Biochemist: The target is a FeoA family protein from Alphaproteobacteria: MTARICLGDTPCGFCGTIAAITVDGAHNGIPPAEIERRLLELGFVEGARVEVLHEGPVGKDPIAVRVDNATIALRRREAMSILVV

The starting binder is a nanobody: EVQLVESGGGLVQAGDSLRLSCTASGRISSSSAMAWFRQAPGKEREFVSVIIRSIGFTDYADSVRGRFSISADSAKNTVYLQMNSLKPEDTAVYYCAVAREPSNLSVKAEEDYDHWGQGTQVTVSS

In silico complex, binder last:
Amino acid sequence: MTARICLGDTPCGFCGTIAAITVDGAHNGIPPAEIERRLLELGFVEGARVEVLHEGPVGKDPIAVRVDNATIALRRREAMSILVV
Amino acid sequence: EVQLVESGGGLVQAGDSLRLSCTASGRISSSSAMAWFRQAPGKEREFVSVIIRSIGFTDYADSVRGRFSISADSAKNTVYLQMNSLKPEDTAVYYCAVAREPSNLSVKAEEDYDHWGQGTQVTVSS
């Protein structure tokens, strides 16, 4: 039984699987649909494996995340749109 | 307030190497993106490379991948662009830029960069 959590709330070293993309607000003036599209282009799709590799020293932000074979830089507030199990 | 100064540009021949430097005045967080852009005559400014030191992240435009390498010296507040196997198509003014809250959602668009250097000319002749 695996509870779904936000990737933005996960610690460095977390490994999991993407369950859903749920964008509920704009970021820096970018509409939710466009944020979702960009996340999908970067490889954040249901079923993809993710790993939090590194985090910055202030606020544990930004994070370096491996998704499949790509390393992606995200802000934790952006990673809140990515649900994982 | 941050000021960026590029150096290392010049005239070289195809196949040569150059190393550009960008030194920041003032404090730049290791979590900021430091990037290189370039603008050829008559063309739009385009992304070249980016580094986010705190998470070990680097990325490159496809046109330079494998030939250019970005690195940083945190002790000197300096970022470098090593340009190998230069081609006439690399001729451009190269600009250093900083974004304070970077992510892959925004690191390749010039609109997301807060501070810019004045540029250094790189000319690659045949």

Where do they meet?

Structural biologist: The site spans the target's strand residues His54, Glu55, Ala64 and Ala70 to Leu74, helical Arg38, Leu39, Leu42 and Glu78, and loop residues including Pro62 and Arg75. The binder's CDR2 rests against the strands, while CDR3 also reaches the helices. Numbering is sequential along each chain, with no antibody scheme. All structures and binding outcomes here are computed, without experimental support.

Biochemist: In the model, do the binder mutations p.Glu101Met and p.Asn104Leu tighten or loosen the complex?

Structural biologist: They tighten the modelled complex, making this variant the running best. In CDR3, position 101 trades a salt bridge with target Arg77 for packing against target Arg75. Position 104 gives up hydrogen bonds to target Ala73, but leucine lies against target Pro62 and Ala73 to Arg75, its backbone bonding to Glu78. Added nonpolar contact may explain the gain, though neither mutation is isolated.

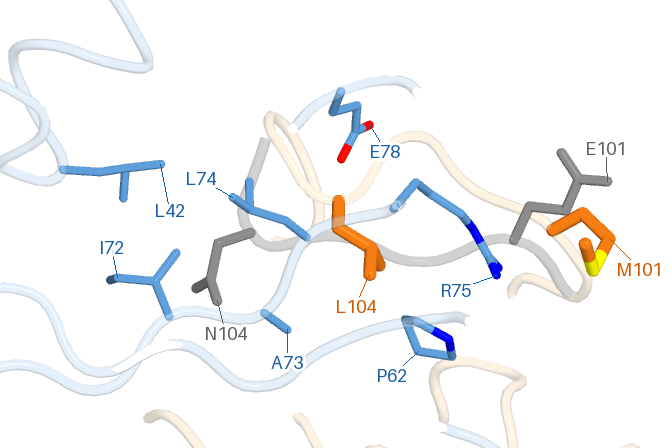
Binder p.Glu101Met and p.Asn104Leu near target Pro62, Leu74 and Arg75, with old side chains gray, new ones orange and target residues blue. In every panel, a dashed line is a polar contact in that particular model; the text counts only contacts that most of the models share.

Biochemist: After p.Ser31Asp, does binding go down?

Structural biologist: No, predicted binding goes up, and the mutation is kept. Serine in CDR1 only grazed the target, whereas aspartate packs against target Pro62 and forms a salt bridge with Arg75. That charge pairing is the likely benefit. The binder also shifts, moving CDR2 away from target Ala73 and toward His54.

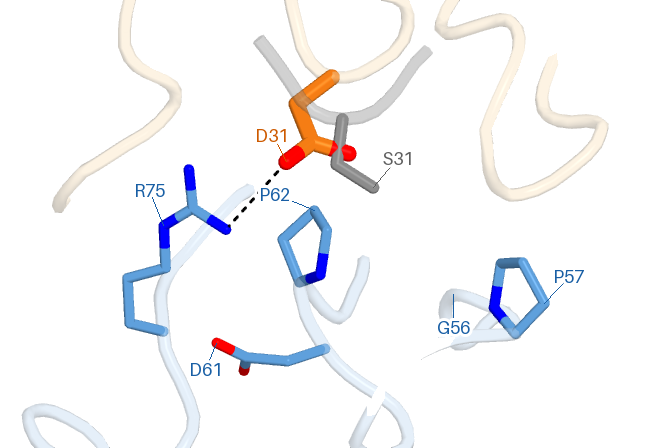
Binder p.Ser31Asp beside target Asp61, Pro62 and Arg75.

Biochemist: Does p.Ser106His compromise binding relative to the running best?

Structural biologist: Yes, severely in the prediction, so it is dropped. Serine made little contact, while histidine meets target Ile30 and hydrogen-bonds to Arg38. However, the binder moves, and its Ile55 loses a backbone hydrogen bond to target His54. The new CDR3 contacts may come at CDR2's expense.

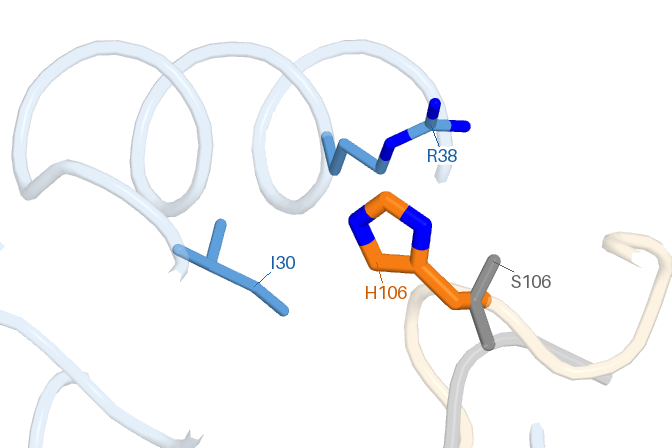
Binder p.Ser106His near target Ile30 and Arg38, with the old binder overlaid on the new pose.

Biochemist: Predict the effect of p.Leu104Lys with p.Val107Thr on complex formation.

Structural biologist: It is predicted to be strongly disfavoured, and neither is kept. In the running best, binder Leu104 now sits among target Arg38, Leu42, Leu74 and Glu78, while binder Val107 pairs backbones with target Thr71. The variant has no reliable placement, so I can only infer that a charge and a hydroxyl suit these packed positions poorly.

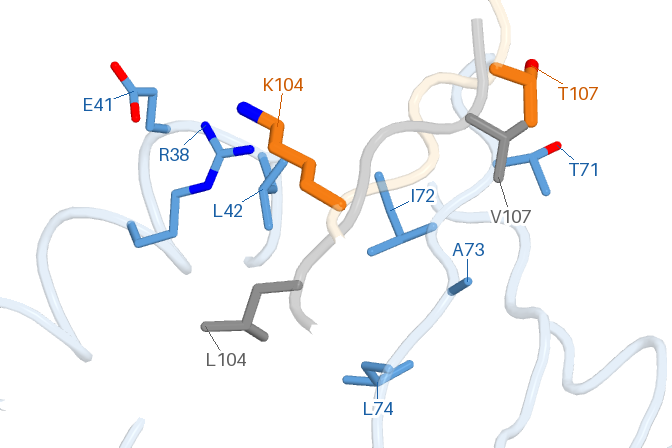
Binder p.Leu104Lys and p.Val107Thr, overlaid on the earlier pose, near target Leu42, Thr71 and Leu74.

Biochemist: What is the expected outcome of p.Ile55Tyr, p.Gly56Asp and p.Leu105Met?

Structural biologist: Probably much diminished binding, so the running best stands. Binder Ile55 fitted against target His54, Glu55, Gly56, Pro62 and Ala64, binder Gly56 brushed target His54, and binder Leu105 paired with target Ala73. No dependable arrangement emerges afterward. Tyrosine might crowd that patch, or aspartate might repel target Glu55.

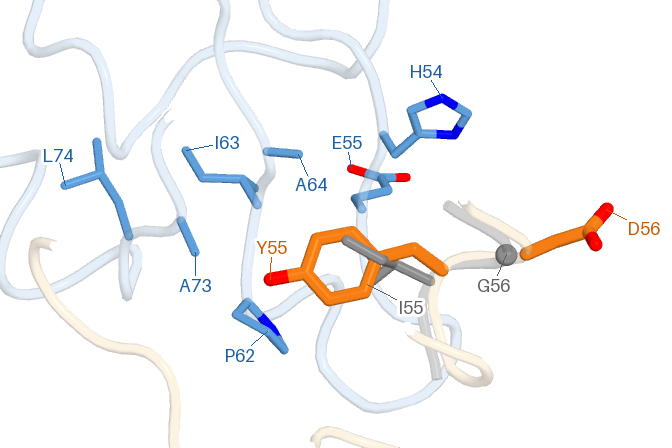
Binder p.Ile55Tyr and p.Gly56Asp near target His54, Glu55 and Pro62.

Biochemist: Do p.Phe57Leu, p.Ser106His and p.Glu111Ser tighten or loosen the complex?

Structural biologist: They tighten it in the model, and all three carry forward. Binder Leu57 keeps phenylalanine's contact with target His54 but releases Ala64 and Thr71. Binder His106 goes beyond serine's glancing contacts to lie against target Ala70 and Ile72, and position 111 has no steady contact either way. Histidine alone was harmful and faced target Arg38, so its companions apparently let it settle along the strand instead.

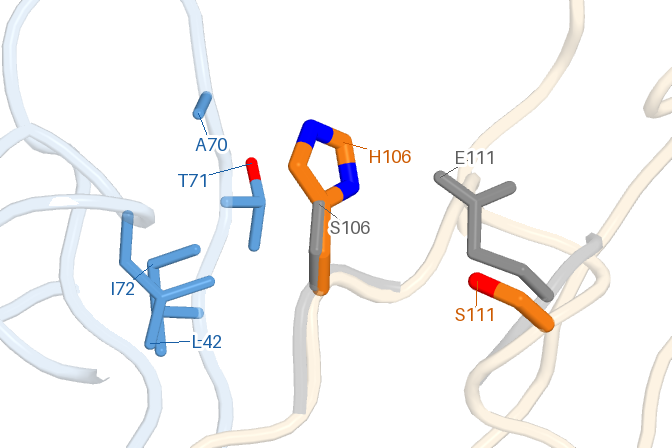
Binder p.Ser106His and p.Glu111Ser, with target Ala70, Thr71 and Ile72.

Biochemist: Does binding fall after p.Arg100Leu?

Structural biologist: No, predicted binding stays about level, and the running best keeps arginine. Neither side chain steadily touches the target from this CDR3 position, which probably explains the indifference.

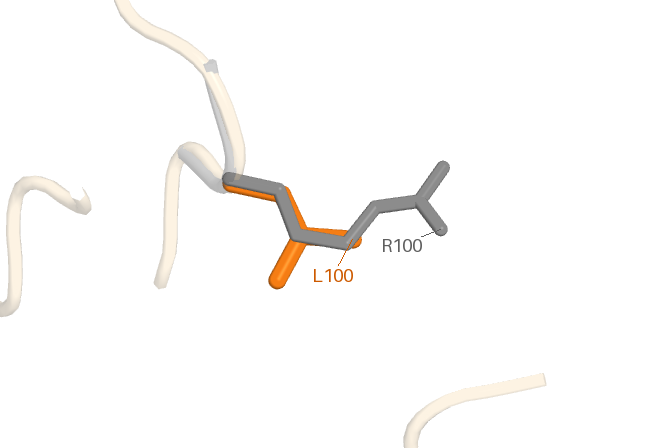
Binder p.Arg100Leu, with no target residue close enough to draw.

Biochemist: Do p.Ile55Asn, p.Ser103Leu and p.Leu105Tyr compromise binding?

Structural biologist: Yes, the predicted loss is large, and they are discarded. Binder Asn55 gains a hydrogen bond to target Pro62's backbone but loses isoleucine's packing against Ala64. Position 103 swaps its hydrogen bond to target Glu78 for contact with Ile30. Binder Tyr105 preserves leucine's contacts, yet neighbouring Leu104 loses its backbone bonds to target Arg38 and Ala73. Fraying of that network may be the cost.

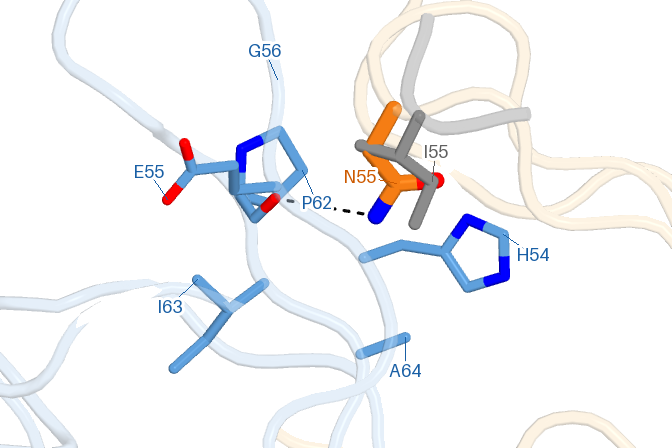
Binder p.Ile55Asn near target His54, Pro62 and Ala64.

Biochemist: Predict how p.Ile52Phe with p.Met101Tyr affects complex formation.

Structural biologist: It is predicted to be heavily disfavoured, so neither stays. Binder Ile52 only skimmed target Ala73, as binder Met101 did target Arg75, and the variant cannot be placed with confidence. Such light contacts don't explain the loss, though aromatic bulk could disturb the loops.

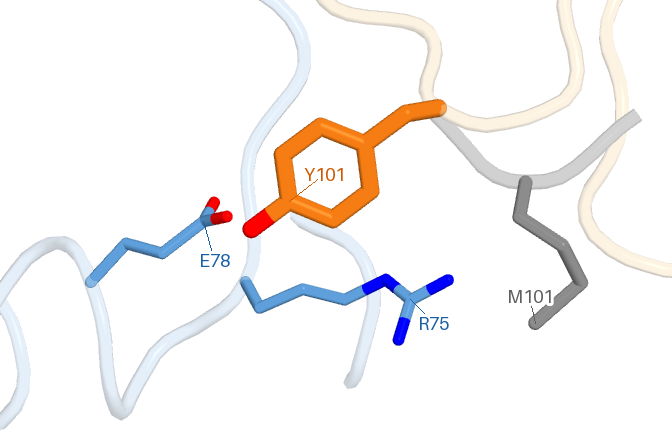
Binder p.Met101Tyr, overlaid on the earlier pose, near target Arg75 and Glu78.

Biochemist: What should I expect from p.Leu104Met with p.Leu105Ala?

Structural biologist: Diminished binding is expected, and both leucines remain. Binder Met104 retains most of leucine's contacts and adds a backbone bond to target Glu78, but loses Leu42. Binder Ala105 still pairs backbones with target Ala73 without packing against it. Backbone bonds survive, so poorer side-chain fit is a plausible cause.

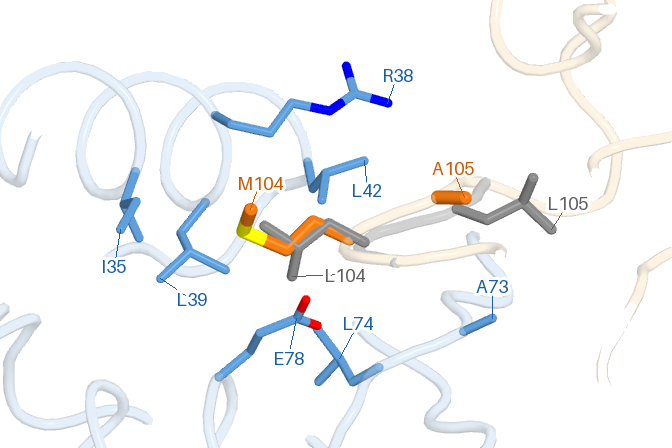
Binder p.Leu104Met and p.Leu105Ala near target Leu39, Leu42 and Ala73.

Biochemist: Is the modelled complex tighter or looser with p.Ala33Pro and p.Pro102Val?

Structural biologist: It is predicted to be tighter, and this becomes the running best. Binder Pro102 hardly reached the target, whereas valine packs against target Ala73 and Leu74 and makes a backbone hydrogen bond to Arg75. Replacing proline frees the backbone, which may permit that fit. Position 33 in CDR1 has no steady contact before or after, but could contribute indirectly.

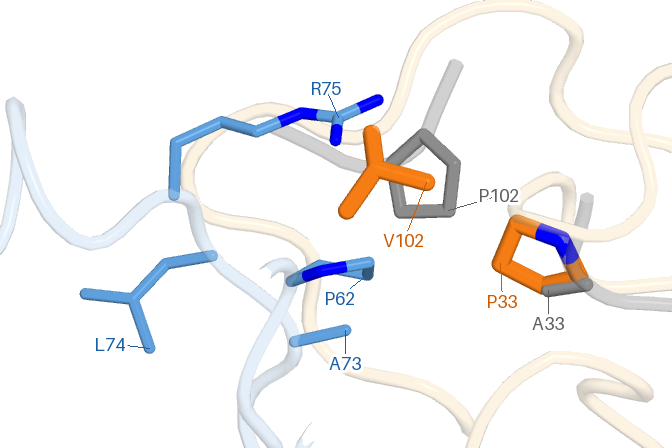
Binder p.Pro102Val and p.Ala33Pro, with target Ala73, Leu74 and Arg75.

Biochemist: With p.Asp31Ser and p.Leu104Phe, does binding drop?

Structural biologist: Yes, predicted binding drops sharply, and both are set aside. No trustworthy pose results. Serine cannot keep aspartate's salt bridge to target Arg75, and phenylalanine may be too bulky for leucine's place beside target Leu39 and Leu74. Either could be responsible.

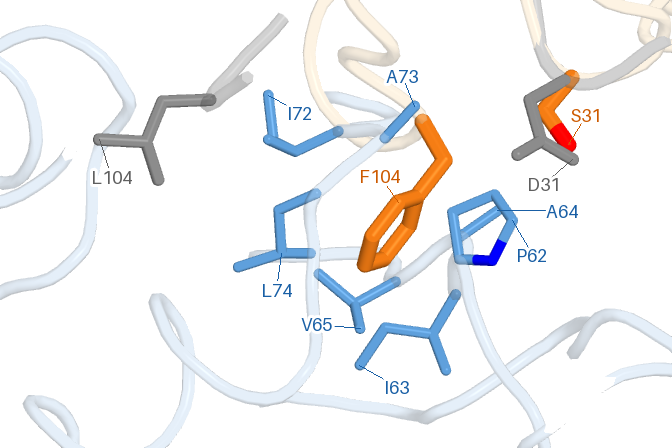
Binder p.Leu104Phe and p.Asp31Ser, overlaid on the earlier pose, near target Pro62, Ile72 and Leu74.

Biochemist: Do p.Ser103Met and p.His106Asn compromise binding relative to the running best?

Structural biologist: Yes, according to the model, so neither is adopted. Binder Met103 touches target Ile30 and Arg38 but lacks serine's hydrogen bond to Glu78. Binder Asn106 holds target Ile72 while losing Ala70. Binder Val102 also loses its contacts as Met101 gains some, suggesting an unhelpful rearrangement of CDR3.

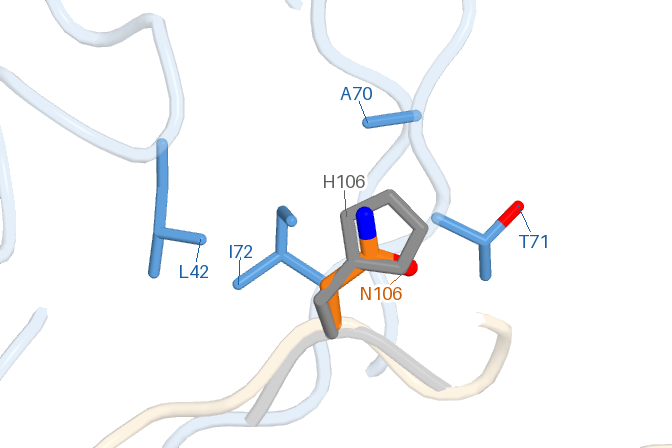
Binder p.His106Asn beside target Ala70, Thr71 and Ile72.

Biochemist: What is the prediction for complex formation with p.Ile52Pro, p.Leu104Ile and p.Leu105Val?

Structural biologist: It is predicted to be greatly disfavoured, leaving the running best unchanged. Binder Ile52 grazed target Ala73, binder Leu105 paired with that residue's backbone, and binder Leu104 reached the helices. The variant finds no convincing position. Proline might distort CDR2, while side chains branching close to the backbone might fit CDR3 poorly.

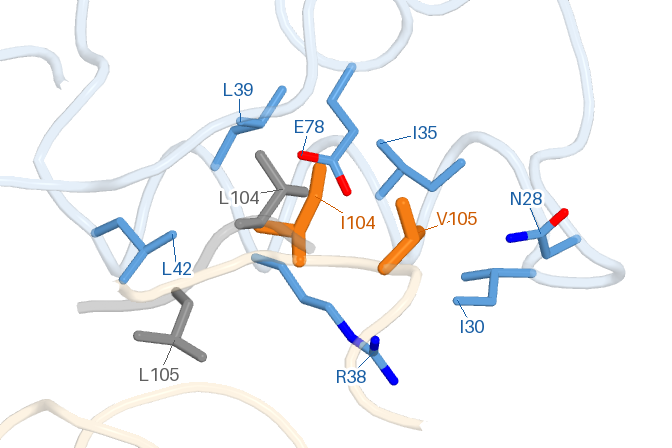
Binder p.Leu104Ile and p.Leu105Val near target Arg38, Leu39 and Glu78.

Biochemist: What is the expected outcome of p.Pro33Ala, p.Leu57Phe and p.Asp112Ser?

Structural biologist: Much weaker binding is expected, and none is retained. Binder Pro33 had no steady contact, Leu57 touched target His54, and binder Asp112 formed a salt bridge with target Arg38. Losing that charge pair could matter, but the new pose is uncertain and the two reversions may share the blame.

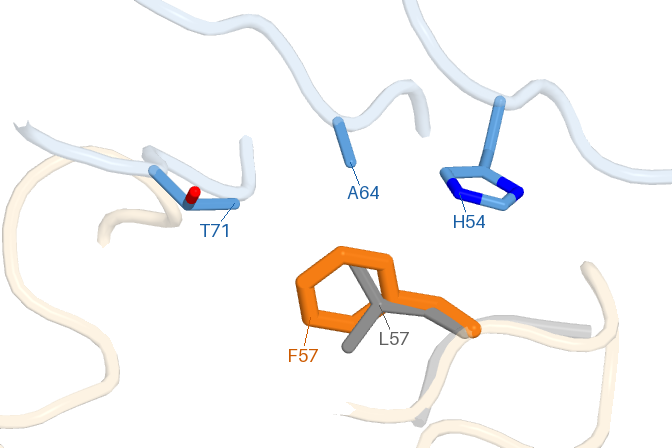
Binder p.Leu57Phe, overlaid on the earlier pose, near target His54, Ala64 and Thr71.

Biochemist: Do p.Ile55Pro and p.Leu104Val tighten or loosen the complex?

Structural biologist: They loosen the modelled complex greatly and are rejected. Position 55 loses its backbone bond to target His54 and its packing against Ala64. Binder Val104 still touches the target's leucines but lacks the backbone bonds to target Arg38, Ala73 and Glu78. Binder Met101 also takes over Val102's contacts. Nonpolar character alone seems insufficient here.

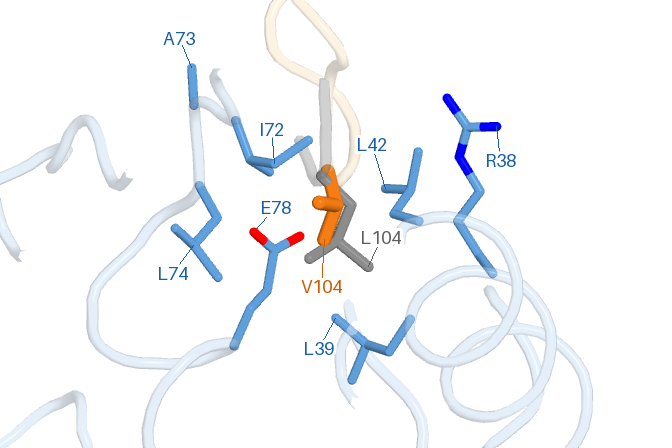
Binder p.Leu104Val among target Leu39, Leu42 and Leu74.

Biochemist: Does binding decline after p.Ser54Gly and p.Leu104Glu?

Structural biologist: Yes, steeply in the prediction, so neither carries forward. Binder Ser54 only brushed the target around Glu55 and Pro62, though glycine could slacken CDR2. Glutamate would put a negative charge where leucine packed against target Leu39, Leu74 and Glu78. With no reliable pose, that mismatch remains an inference.

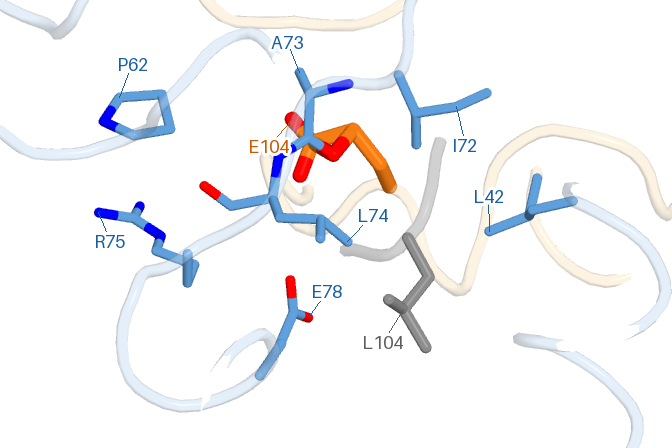
Binder p.Leu104Glu near target Leu42, Leu74 and Glu78.

Biochemist: Which design is best overall?

Structural biologist: The one combining p.Ser31Asp, p.Ala33Pro, p.Phe57Leu, p.Glu101Met, p.Pro102Val, p.Asn104Leu, p.Ser106His and p.Glu111Ser. Its interface is confidently modelled, and it is predicted to bind far better than the start.

Its sequence is: EVQLVESGGGLVQAGDSLRLSCTASGRISSDSPMAWFRQAPGKEREFVSVIIRSIGLTDYADSVRGRFSISADSAKNTVYLQMNSLKPEDTAVYYCAVARMVSLLHVKAESDYDHWGQGTQVTVSS

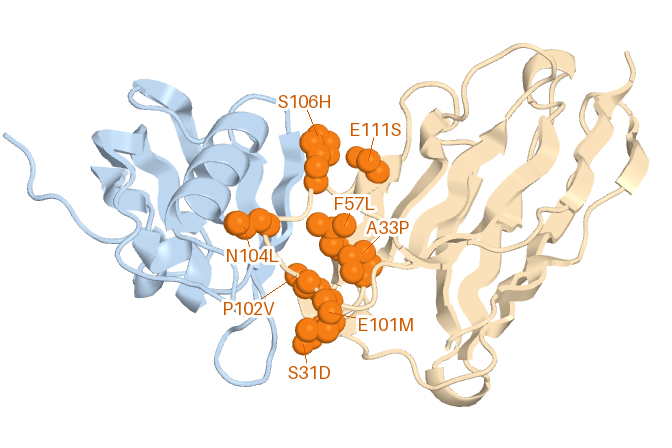
The whole final complex, with the target pale blue, the binder pale orange and side chains that differ from the start as orange spheres.

Biochemist: So what does this target want from a binder?

Structural biologist: The predictions favour a CDR3 running along the target's strand, with binder Leu104 and Leu105 pairing backbones with target Ala73, and binder Val107 with target Thr71. They favour leucine at 104, nestled against target Leu39 and Leu74. Around it, the preferred binder residues are a small nonpolar valine at 102, serine at 103 to bond with target Glu78, and histidine at 106 against target Ala70 and Ile72, although that histidine depends on its context.

Elsewhere, they favour aliphatic binder residues at 55 and 57 against target His54, and aspartates at 31 and 112 facing target Arg75 and Arg38. Only binder Asp31's benefit is isolated by a single mutation.

The predictions argue against charged, aromatic or beta-branched replacements at binder position 104, and even methinine-like flexibility brings no evident gain. They also discourage replacing binder Ile55 or Ser103, or removing either salt bridge. All those changes come with other mutations, so these cautions rest on combinations.